Engineer: The target is a bacterial carboxypeptidase regulatory-like domain-containing protein.

Target sequence: MLPAHATSGIDGEVILRPVSPVEWPGMVNQRPYQALIGVADGAGRHVAEVRSDPGGRFRIILEPGTYVLQPESEAIYPQAPAQTVTVEKDQFTPVRIIYDSGIR

Starting nanobody: QVQLQESGGGLVQPGGSLRLSCAASGFTFSDNPMYWVRQAPEKGLEWVSVIIPSGDNTYYADSVKGRFTVSRDNAKNTLYLQMNSLKPEDAAQYYCAKDNEDPQGPDPWVRGQGTQVTVSS

Here is the predicted structure of the unmutated complex.
């Protein structure tokens, strides 16, 4: 039941939000988004990148440490801010990356 | 393949009326909320209206409330926009749109080619 040895990293969810300027009962005003996510270490060096899957999910194995997630954007919208994530040993740190669709 | 084709644009005097139509194909129209959006020259895309799949609820941007009416005919796969009391600031290219369901797609909407509305002073 236990894994042979534990690993560390990030479990991510990538979302595009909003997909509509208004909400009505029963609607879900976001969707999964497949995006390229860069990872920089504490020195600013690019150490990994990953593309989220059709469900917007990704997993990156990383040694314990502090990293900056750098969501890529080809235009002003959609875009998502960079964020700092601390990875602890023997666990996957959950993160959400929210791309702003630009809909107002 | 999703296809949206707008029609009914034209030149109208302030205070006049136009009715836009959008013929839809390539998807299940009756399952989709449908949007009207517009773009004036050198301006960003502006949302105008949305109608839910059943047609029971409609929503409007503040700038058009009380003047514009969105409707749909699910049997004909057609979306409409009745525009009354038109103002010069309503002049724009009008697009009908649906939600973009492609998870790789950066645009939240799929639009047609649009139809031009011009309001002469």
């Amino acid at each position: 039941m236990l894994p042979a040895h534990a690993t560390s990293g990030i479990d991510g969810e990538v979302i595009l939000r909003p997909v509509s300027p208004v909400e009505w009962p029963g609607m879900v005003n976001q969707r999964p988004y497949q995006a390229l996510i860069g990872v920089a270490d504490g020195a600013g060096r690019h150490v990994a990148e990953v593309r989220s899957d059709p469900g917007g999910r990704f997993r990156i194995i990383l040694e314990p440490g502090t990293y900056v997630l750098q969501p890529e954007s080809e235009a002003i919208y959609p875009q998502a801010p960079a964020q700092t994530v601390t990875v602890e040993k023997d666990q996957f740190t959950p993160v959400r990356i929210i791309y702003d669709s630009g809909i107002r | 393949q999703v296809q949206l084709q707008e029609s009914g644009g034209g030149l109208v005097q302030p205070g006049g009326s136009l009715r836009l139509s959008c013929a839809a194909s390539g998807f299940t129209f009756s399952d989709n909320p449908m949007y009207w959006v517009r773009q004036a020259p050198e301006k960003g895309l502006e949302w105008v209206s949305v109608i839910i799949p059943s047609g029971d609820n409609t929503y409007y941007a503040d700038s058009v409330k009380g003047r514009f009416t969105v409707s749909r005919d699910n049997a004909k796969n057609t979306l409409y926009l009745q525009m009354n009391s038109l103002k010069p600031e309503d002049a724009a290219q009008y697009y009908c749109a649906k939600d973009n369901e492609d998870p790789q797609g950066p645009d939240p909407w799929v639009r047609g080619q649009g139809t031009q509305v011009t309001v002469s002073s």

Analyst: All structures and binding changes here are computational predictions, not observations.

Engineer: Numbering each chain sequentially, what do Pro108Leu and Trp109Asp do in the binder's CDR3 loop?

Analyst: This mutant is expected to be a much weaker binder, so the start remains the running best. Pro108 originally rests against target Val19 and Ile103, and Trp109 against target Pro21 and Ile103. The mutant cannot be placed reliably. A charged aspartate probably suits that nonpolar patch poorly, though either mutation could be responsible.

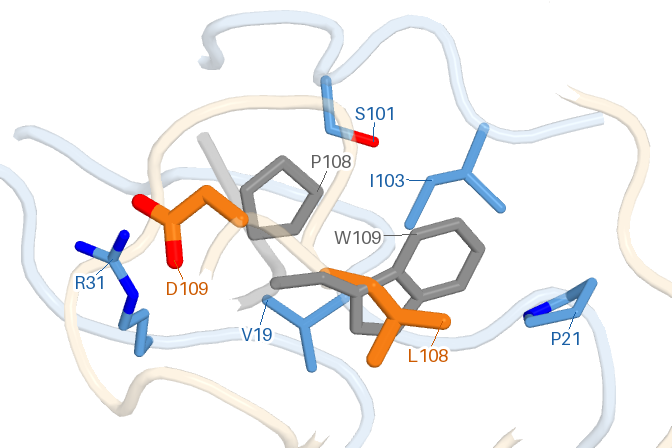
Pro108Leu and Trp109Asp overlaid on the earlier pose, with old side chains gray, new ones orange, and target residues including Val19, Pro21 and Ile103 blue. Throughout, dashed lines are the polar contacts of just the one model drawn; only those that persist from model to model count as bonds in the text.

Engineer: What about Pro103Ile with Pro106Met, in the same loop?

Analyst: The pair comes out far behind in the prediction. Binder Pro103 shares a backbone hydrogen bond with target Gln34 and touches target Pro54, while Pro106 meets target Pro78. No dependable pose emerges after the swap. Proline restricts the backbone, so removing two may loosen the loop.

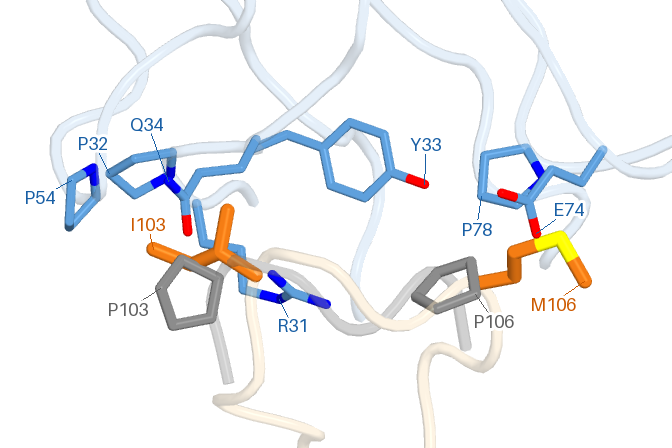
Pro103Ile and Pro106Met near target Gln34, Pro54 and Pro78.

Engineer: And Gln104Arg, between those prolines?

Analyst: That is expected to be a stronger binder and becomes the running best. Arginine lies against target Gln34, as glutamine does, and binder Pro106 gains contact with target Tyr33. The benefit may come from how the neighbouring loop settles.

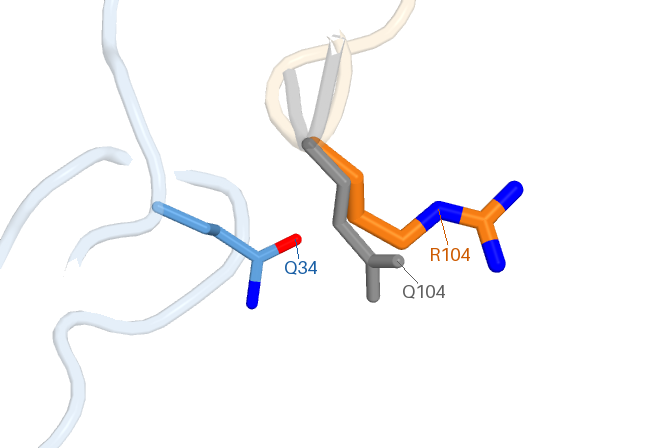
Gln104Arg beside target Gln34.

Engineer: From there, what does Arg104Ser do?

Analyst: It comes out about level in the prediction, and Arg104 stays. The much smaller serine still touches target Gln34, suggesting that neither length nor positive charge is essential here.

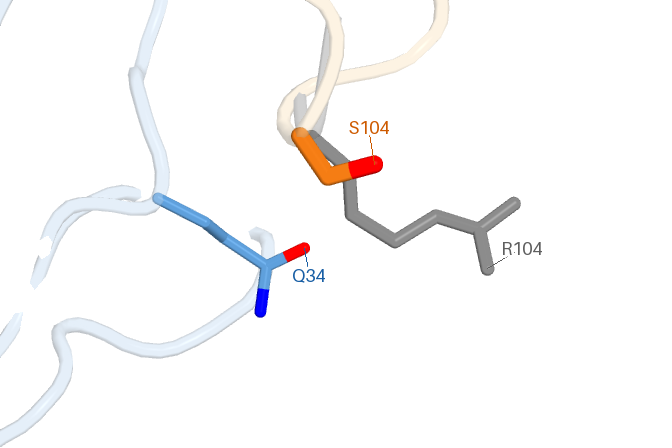
Arg104Ser beside target Gln34.

Engineer: How does Val50Thr fare, in CDR2?

Analyst: A weaker binder is expected, so valine stays. Val50 sits against target Trp24. Threonine touches both target Val22 and Trp24, but binder Trp109 loses target Pro21. Threonine has nearly valine's shape, so the likely cost is a hydroxyl in nonpolar surroundings.

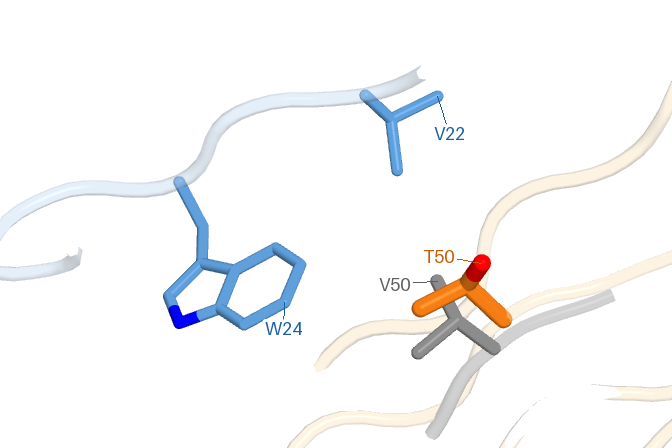
Val50Thr with target Val22 and Trp24.

Engineer: Back in CDR3, what about Arg104His?

Analyst: The prediction puts it far behind the running best. Histidine keeps the contact with target Gln34 and even adds a hydrogen bond to it, while binder Trp109 loses target Pro21. These contacts do not readily explain so large a drop.

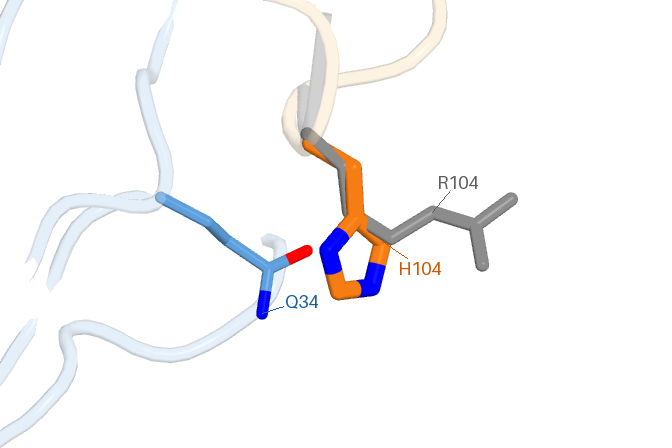
Arg104His next to target Gln34.

Engineer: And Asp102Gln, two residues earlier?

Analyst: It is expected to be a far weaker binder. Asp102 hydrogen-bonds through its backbone to target Arg31, and the mutant has no trustworthy placement. Glutamine has the same backbone atoms, so aspartate's charge or shorter side chain may help hold the loop in shape.

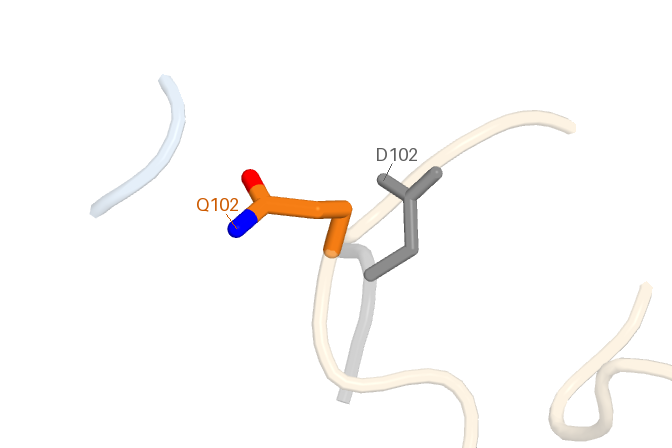
Asp102Gln, with no target residue near enough to draw.

Engineer: What happens with Tyr35Ser in CDR1?

Analyst: This mutant falls far behind in the prediction. Tyrosine reaches target Ser20, whereas serine makes no lasting contact, and binder Trp109 again loses target Pro21. Serine retains a hydroxyl but presumably leaves a gap without the ring.

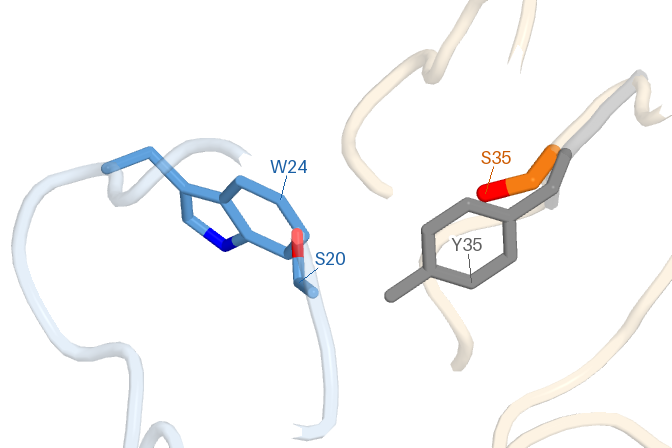
Tyr35Ser with target Ser20 and Trp24.

Engineer: How about Pro108Gly in CDR3?

Analyst: A much weaker binder is expected. Proline contacts target Val19 and Ile103, but with glycine the binding arrangement is uncertain. Glycine removes both nonpolar surface and backbone stiffness, and either loss could matter.

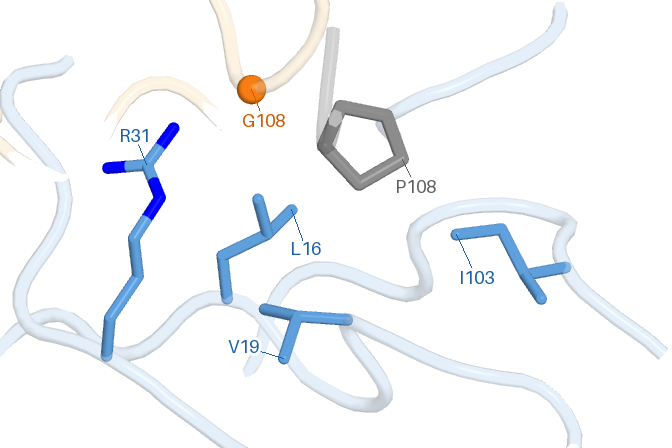
Pro108Gly near target Leu16, Val19 and Ile103.

Engineer: What if Pro103Thr is paired with Pro108Leu in that loop?

Analyst: Predicted binding is about unchanged, and neither is kept. Thr103 preserves the backbone bond with target Gln34, adds hydrogen bonds to Gln34 and the target's Pro54 backbone, and touches target Pro32. Leu108 extends proline's contacts to target Leu16 and Ser101. Losses may offset this: binder Tyr35 leaves target Ser20, Asp102 loses its bond to target Arg31, and Arg104 trades packing against target Gln34 for a backbone hydrogen bond.

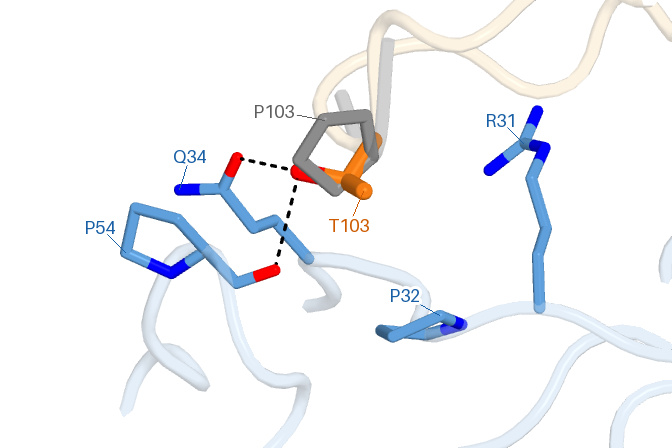
Pro103Thr among target Pro32, Gln34 and Pro54.

Engineer: And Tyr59Asn in CDR2 with Asp107Ile in CDR3?

Analyst: Together they come out far behind in the prediction. In the running best, Tyr59 lies against target Val22 and Trp24, and the Asp107 backbone bonds to target Arg31. The mutant yields no reliable pose. Losing the aromatic ring, the aspartate or both could explain it.

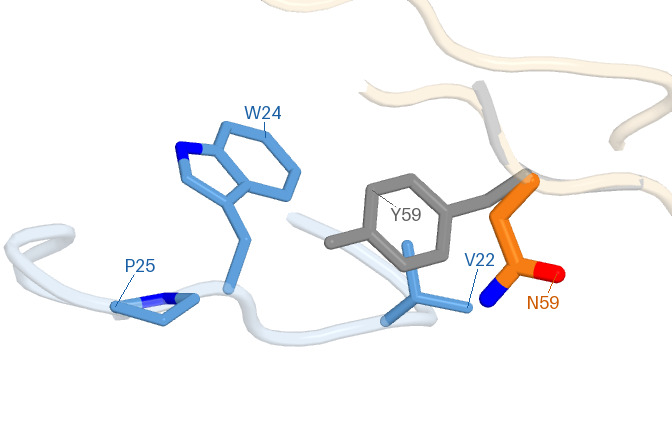
Tyr59Asn overlaid on the earlier pose, near target Val22, Trp24 and Pro25.

Engineer: What do Asp99Pro and Pro106Ser do in CDR3?

Analyst: They come out ahead in the prediction, and both join Arg104 in the running best. Asp99 only grazes target Val19, and Pro99 has no persistent contact. Ser106 keeps target Pro78 but gives up target Tyr33. Elsewhere, binder Tyr35 gains a hydrogen bond to target Ser20, and Pro108 loses target Val19. Relocating a proline may reshape the loop favorably, but neither mutation can take sole credit.

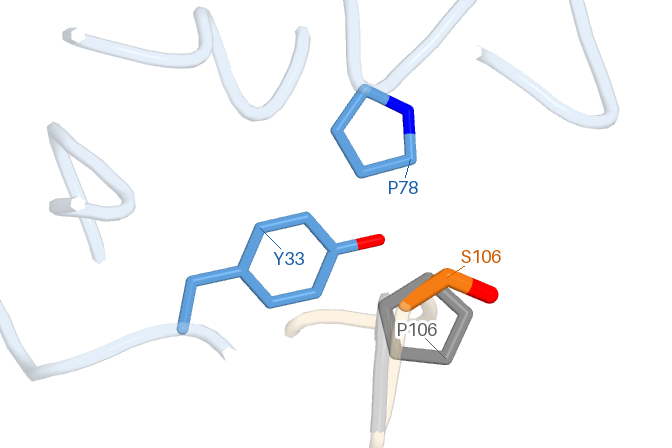
Pro106Ser with target Tyr33 and Pro78.

Engineer: Suppose Ser106Pro restores that proline, alongside Pro108Leu?

Analyst: The prediction is roughly a tie, so the running best stands. Pro106 regains target Tyr33, and Leu108 adds target Val19 and Ser101 to the contact with target Ile103. Binder Asp107 gains a backbone bond to target Arg31, while Arg104 loses its packing against target Gln34. The broader contact brings no evident advantage.

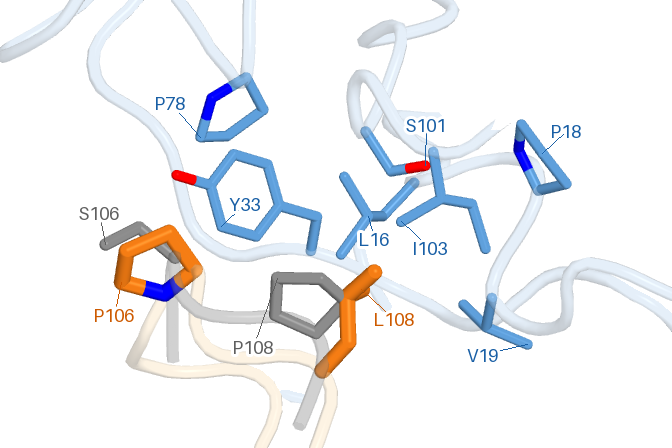
Ser106Pro and Pro108Leu with target Val19, Tyr33, Pro78 and Ile103.

Engineer: What about Asn57Arg in CDR2 with Gly105Ser in CDR3?

Analyst: This mutant is expected to be a stronger binder, and both mutations carry forward. Neither residue at binder position 57 steadily touches the target, and Ser105 keeps glycine's backbone bond to target Arg31. The binder's Asp107 backbone also engages Arg31, while Arg104 eases off target Gln34. Serine might steady the loop, but the two mutations' effects are not separated.

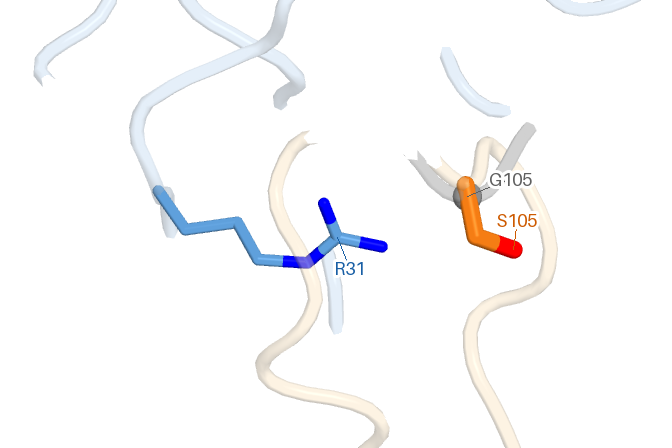
Gly105Ser beside target Arg31.

Engineer: And Ser105Gln at that same position?

Analyst: It is expected to bind about equally well, so serine stays. The backbone bond to target Arg31 persists, which may explain the tolerance. Binder Trp109 picks up target Ile103, while Val50 loses target Val22.

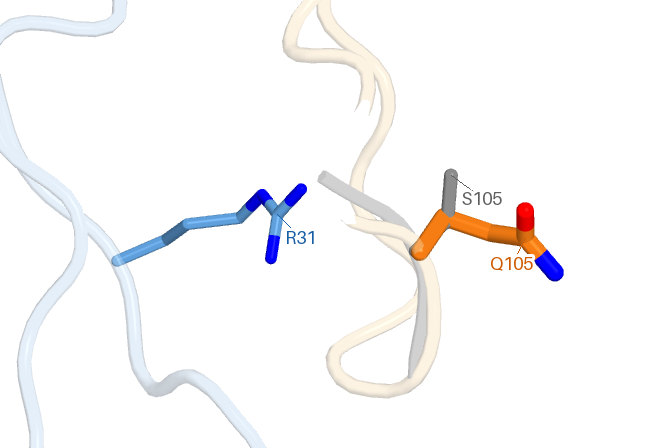
Ser105Gln beside target Arg31.

Engineer: How do Arg104Trp and Asp107Lys fare, also in CDR3?

Analyst: They land far behind in the prediction. Beforehand, Arg104 only brushes target Tyr33 and Gln34, and the Asp107 backbone bonds to target Arg31. Afterwards, no pose is convincing. Lysine may be repelled by Arg31, or tryptophan may be too bulky.

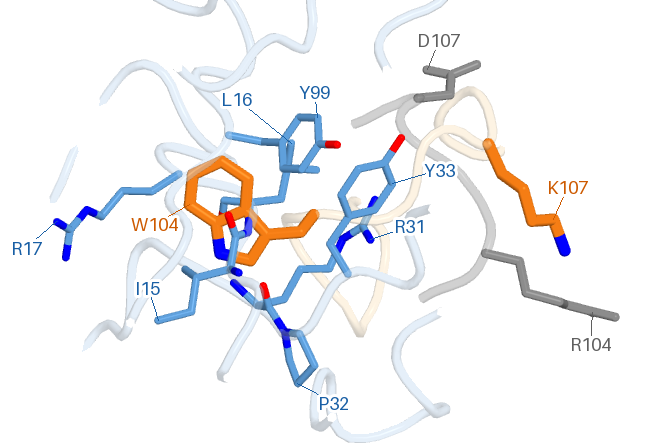
Arg104Trp and Asp107Lys overlaid on the earlier pose, near target Arg17, Arg31 and Tyr33.

Engineer: What about Tyr35Arg in CDR1 with Asp107Asn in CDR3?

Analyst: That pair is expected to make a much weaker binder. Tyrosine's packing and hydrogen bond with target Ser20 give way to glancing contacts with target Val19, Pro21 and Ile103. Asn107 retains the backbone bond to target Arg31, binder Pro108 gains target Val19, and Trp109 gains target Val19 and Ser20. Arginine may suit this largely nonpolar spot poorly, though losing aspartate's charge could also matter.

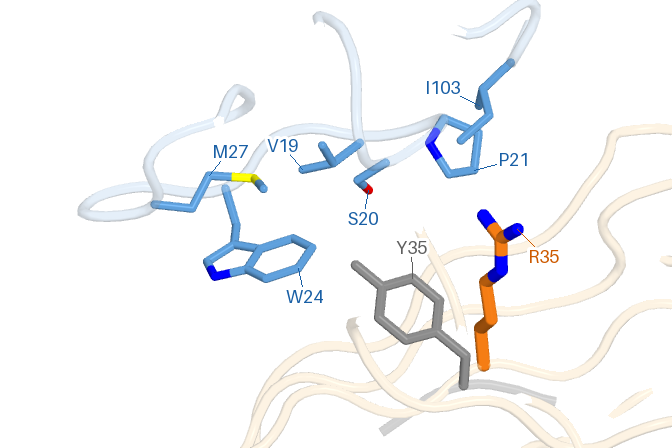
Tyr35Arg among target Val19, Ser20, Pro21 and Ile103.

Engineer: And Pro103Trp alone, in CDR3?

Analyst: It comes out far behind in the prediction. Tryptophan keeps proline's backbone bond to target Gln34 and its packing against target Gln34 and Pro54, and adds target Asp53. Binder Trp109 also gains target Ile103. The contacts do not explain the drop, though a bulky ring might strain the loop.

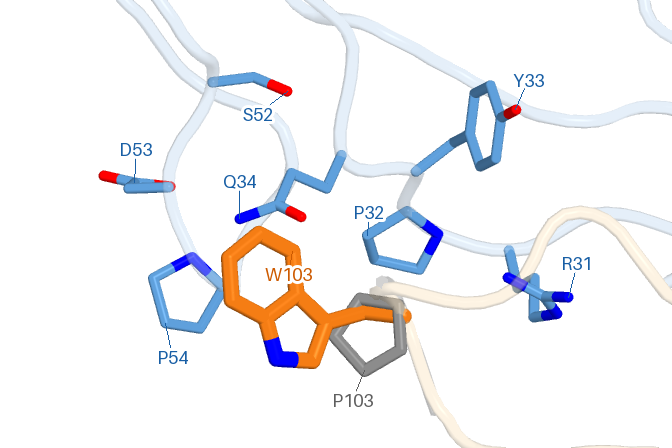
Pro103Trp near target Gln34, Asp53 and Pro54.

Engineer: What happens with Tyr59Ile in CDR2 and Ser105Leu in CDR3?

Analyst: A far weaker binder is expected. Ile59 still touches target Val22 and Trp24, and Leu105 keeps the backbone bond to target Arg31, but binder Asp107 loses its own. Isoleucine may fit less well than a flat ring, or leucine may disturb the loop.

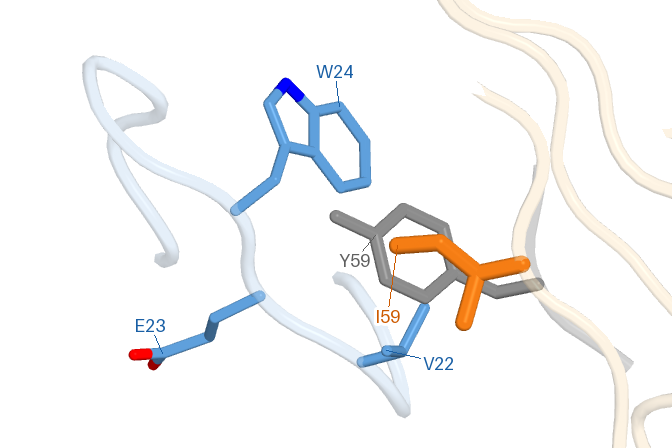
Tyr59Ile with target Val22, Glu23 and Trp24.

Engineer: Which design is best overall?

Analyst: The one carrying Asn57Arg, Asp99Pro, Gln104Arg, Gly105Ser and Pro106Ser. It is expected to be a much stronger binder than the start, and its interface is modelled with confidence.

Final sequence: QVQLQESGGGLVQPGGSLRLSCAASGFTFSDNPMYWVRQAPEKGLEWVSVIIPSGDRTYYADSVKGRFTVSRDNAKNTLYLQMNSLKPEDAAQYYCAKPNEDPRSSDPWVRGQGTQVTVSS

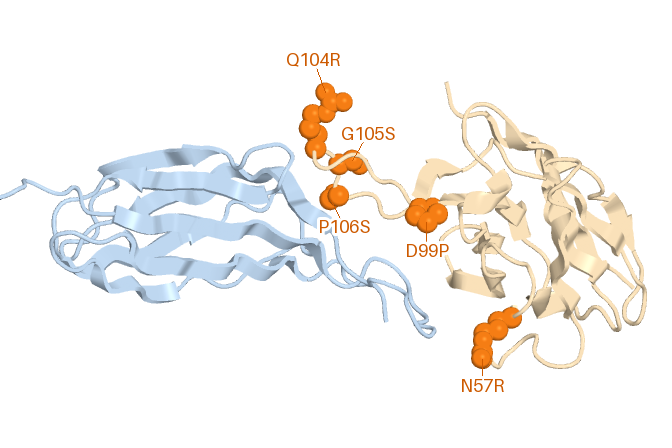
The final complex, with the target pale blue, the binder pale orange, and side chains that differ from the start as orange spheres.

Engineer: So what does this target want from a binder?

Analyst: The predictions favor nonpolar and aromatic cover for target Pro21, Val22 and Trp24, supplied by binder Pro33, Trp47, Val50, Ile52, Tyr59 and Trp109. Binder Tyr35 adds a ring and a hydrogen bond at target Ser20. Binder Pro108 meets target Ile103, and leucine is tolerated in its place in some combinations.

They also favor a CDR3 that presents its backbone to the target, with binder Asn100, Asp102, Ser105 and Asp107 bonding to target Arg31, and Pro103 to target Gln34. Side chains still matter there. Binder position 102 prefers aspartate to glutamine, 104 accepts arginine or serine, and 105 accepts serine or glutamine. The pairs Pro99 with Ser106 and Arg57 with Ser105 are each favored as a unit.

In the binder, the predictions argue against serine at 35, threonine at 50, tryptophan at 103, histidine at 104 and glycine at 108. Replacing Tyr59, Asp107 or Trp109 also looks risky, although that evidence comes only from paired mutations.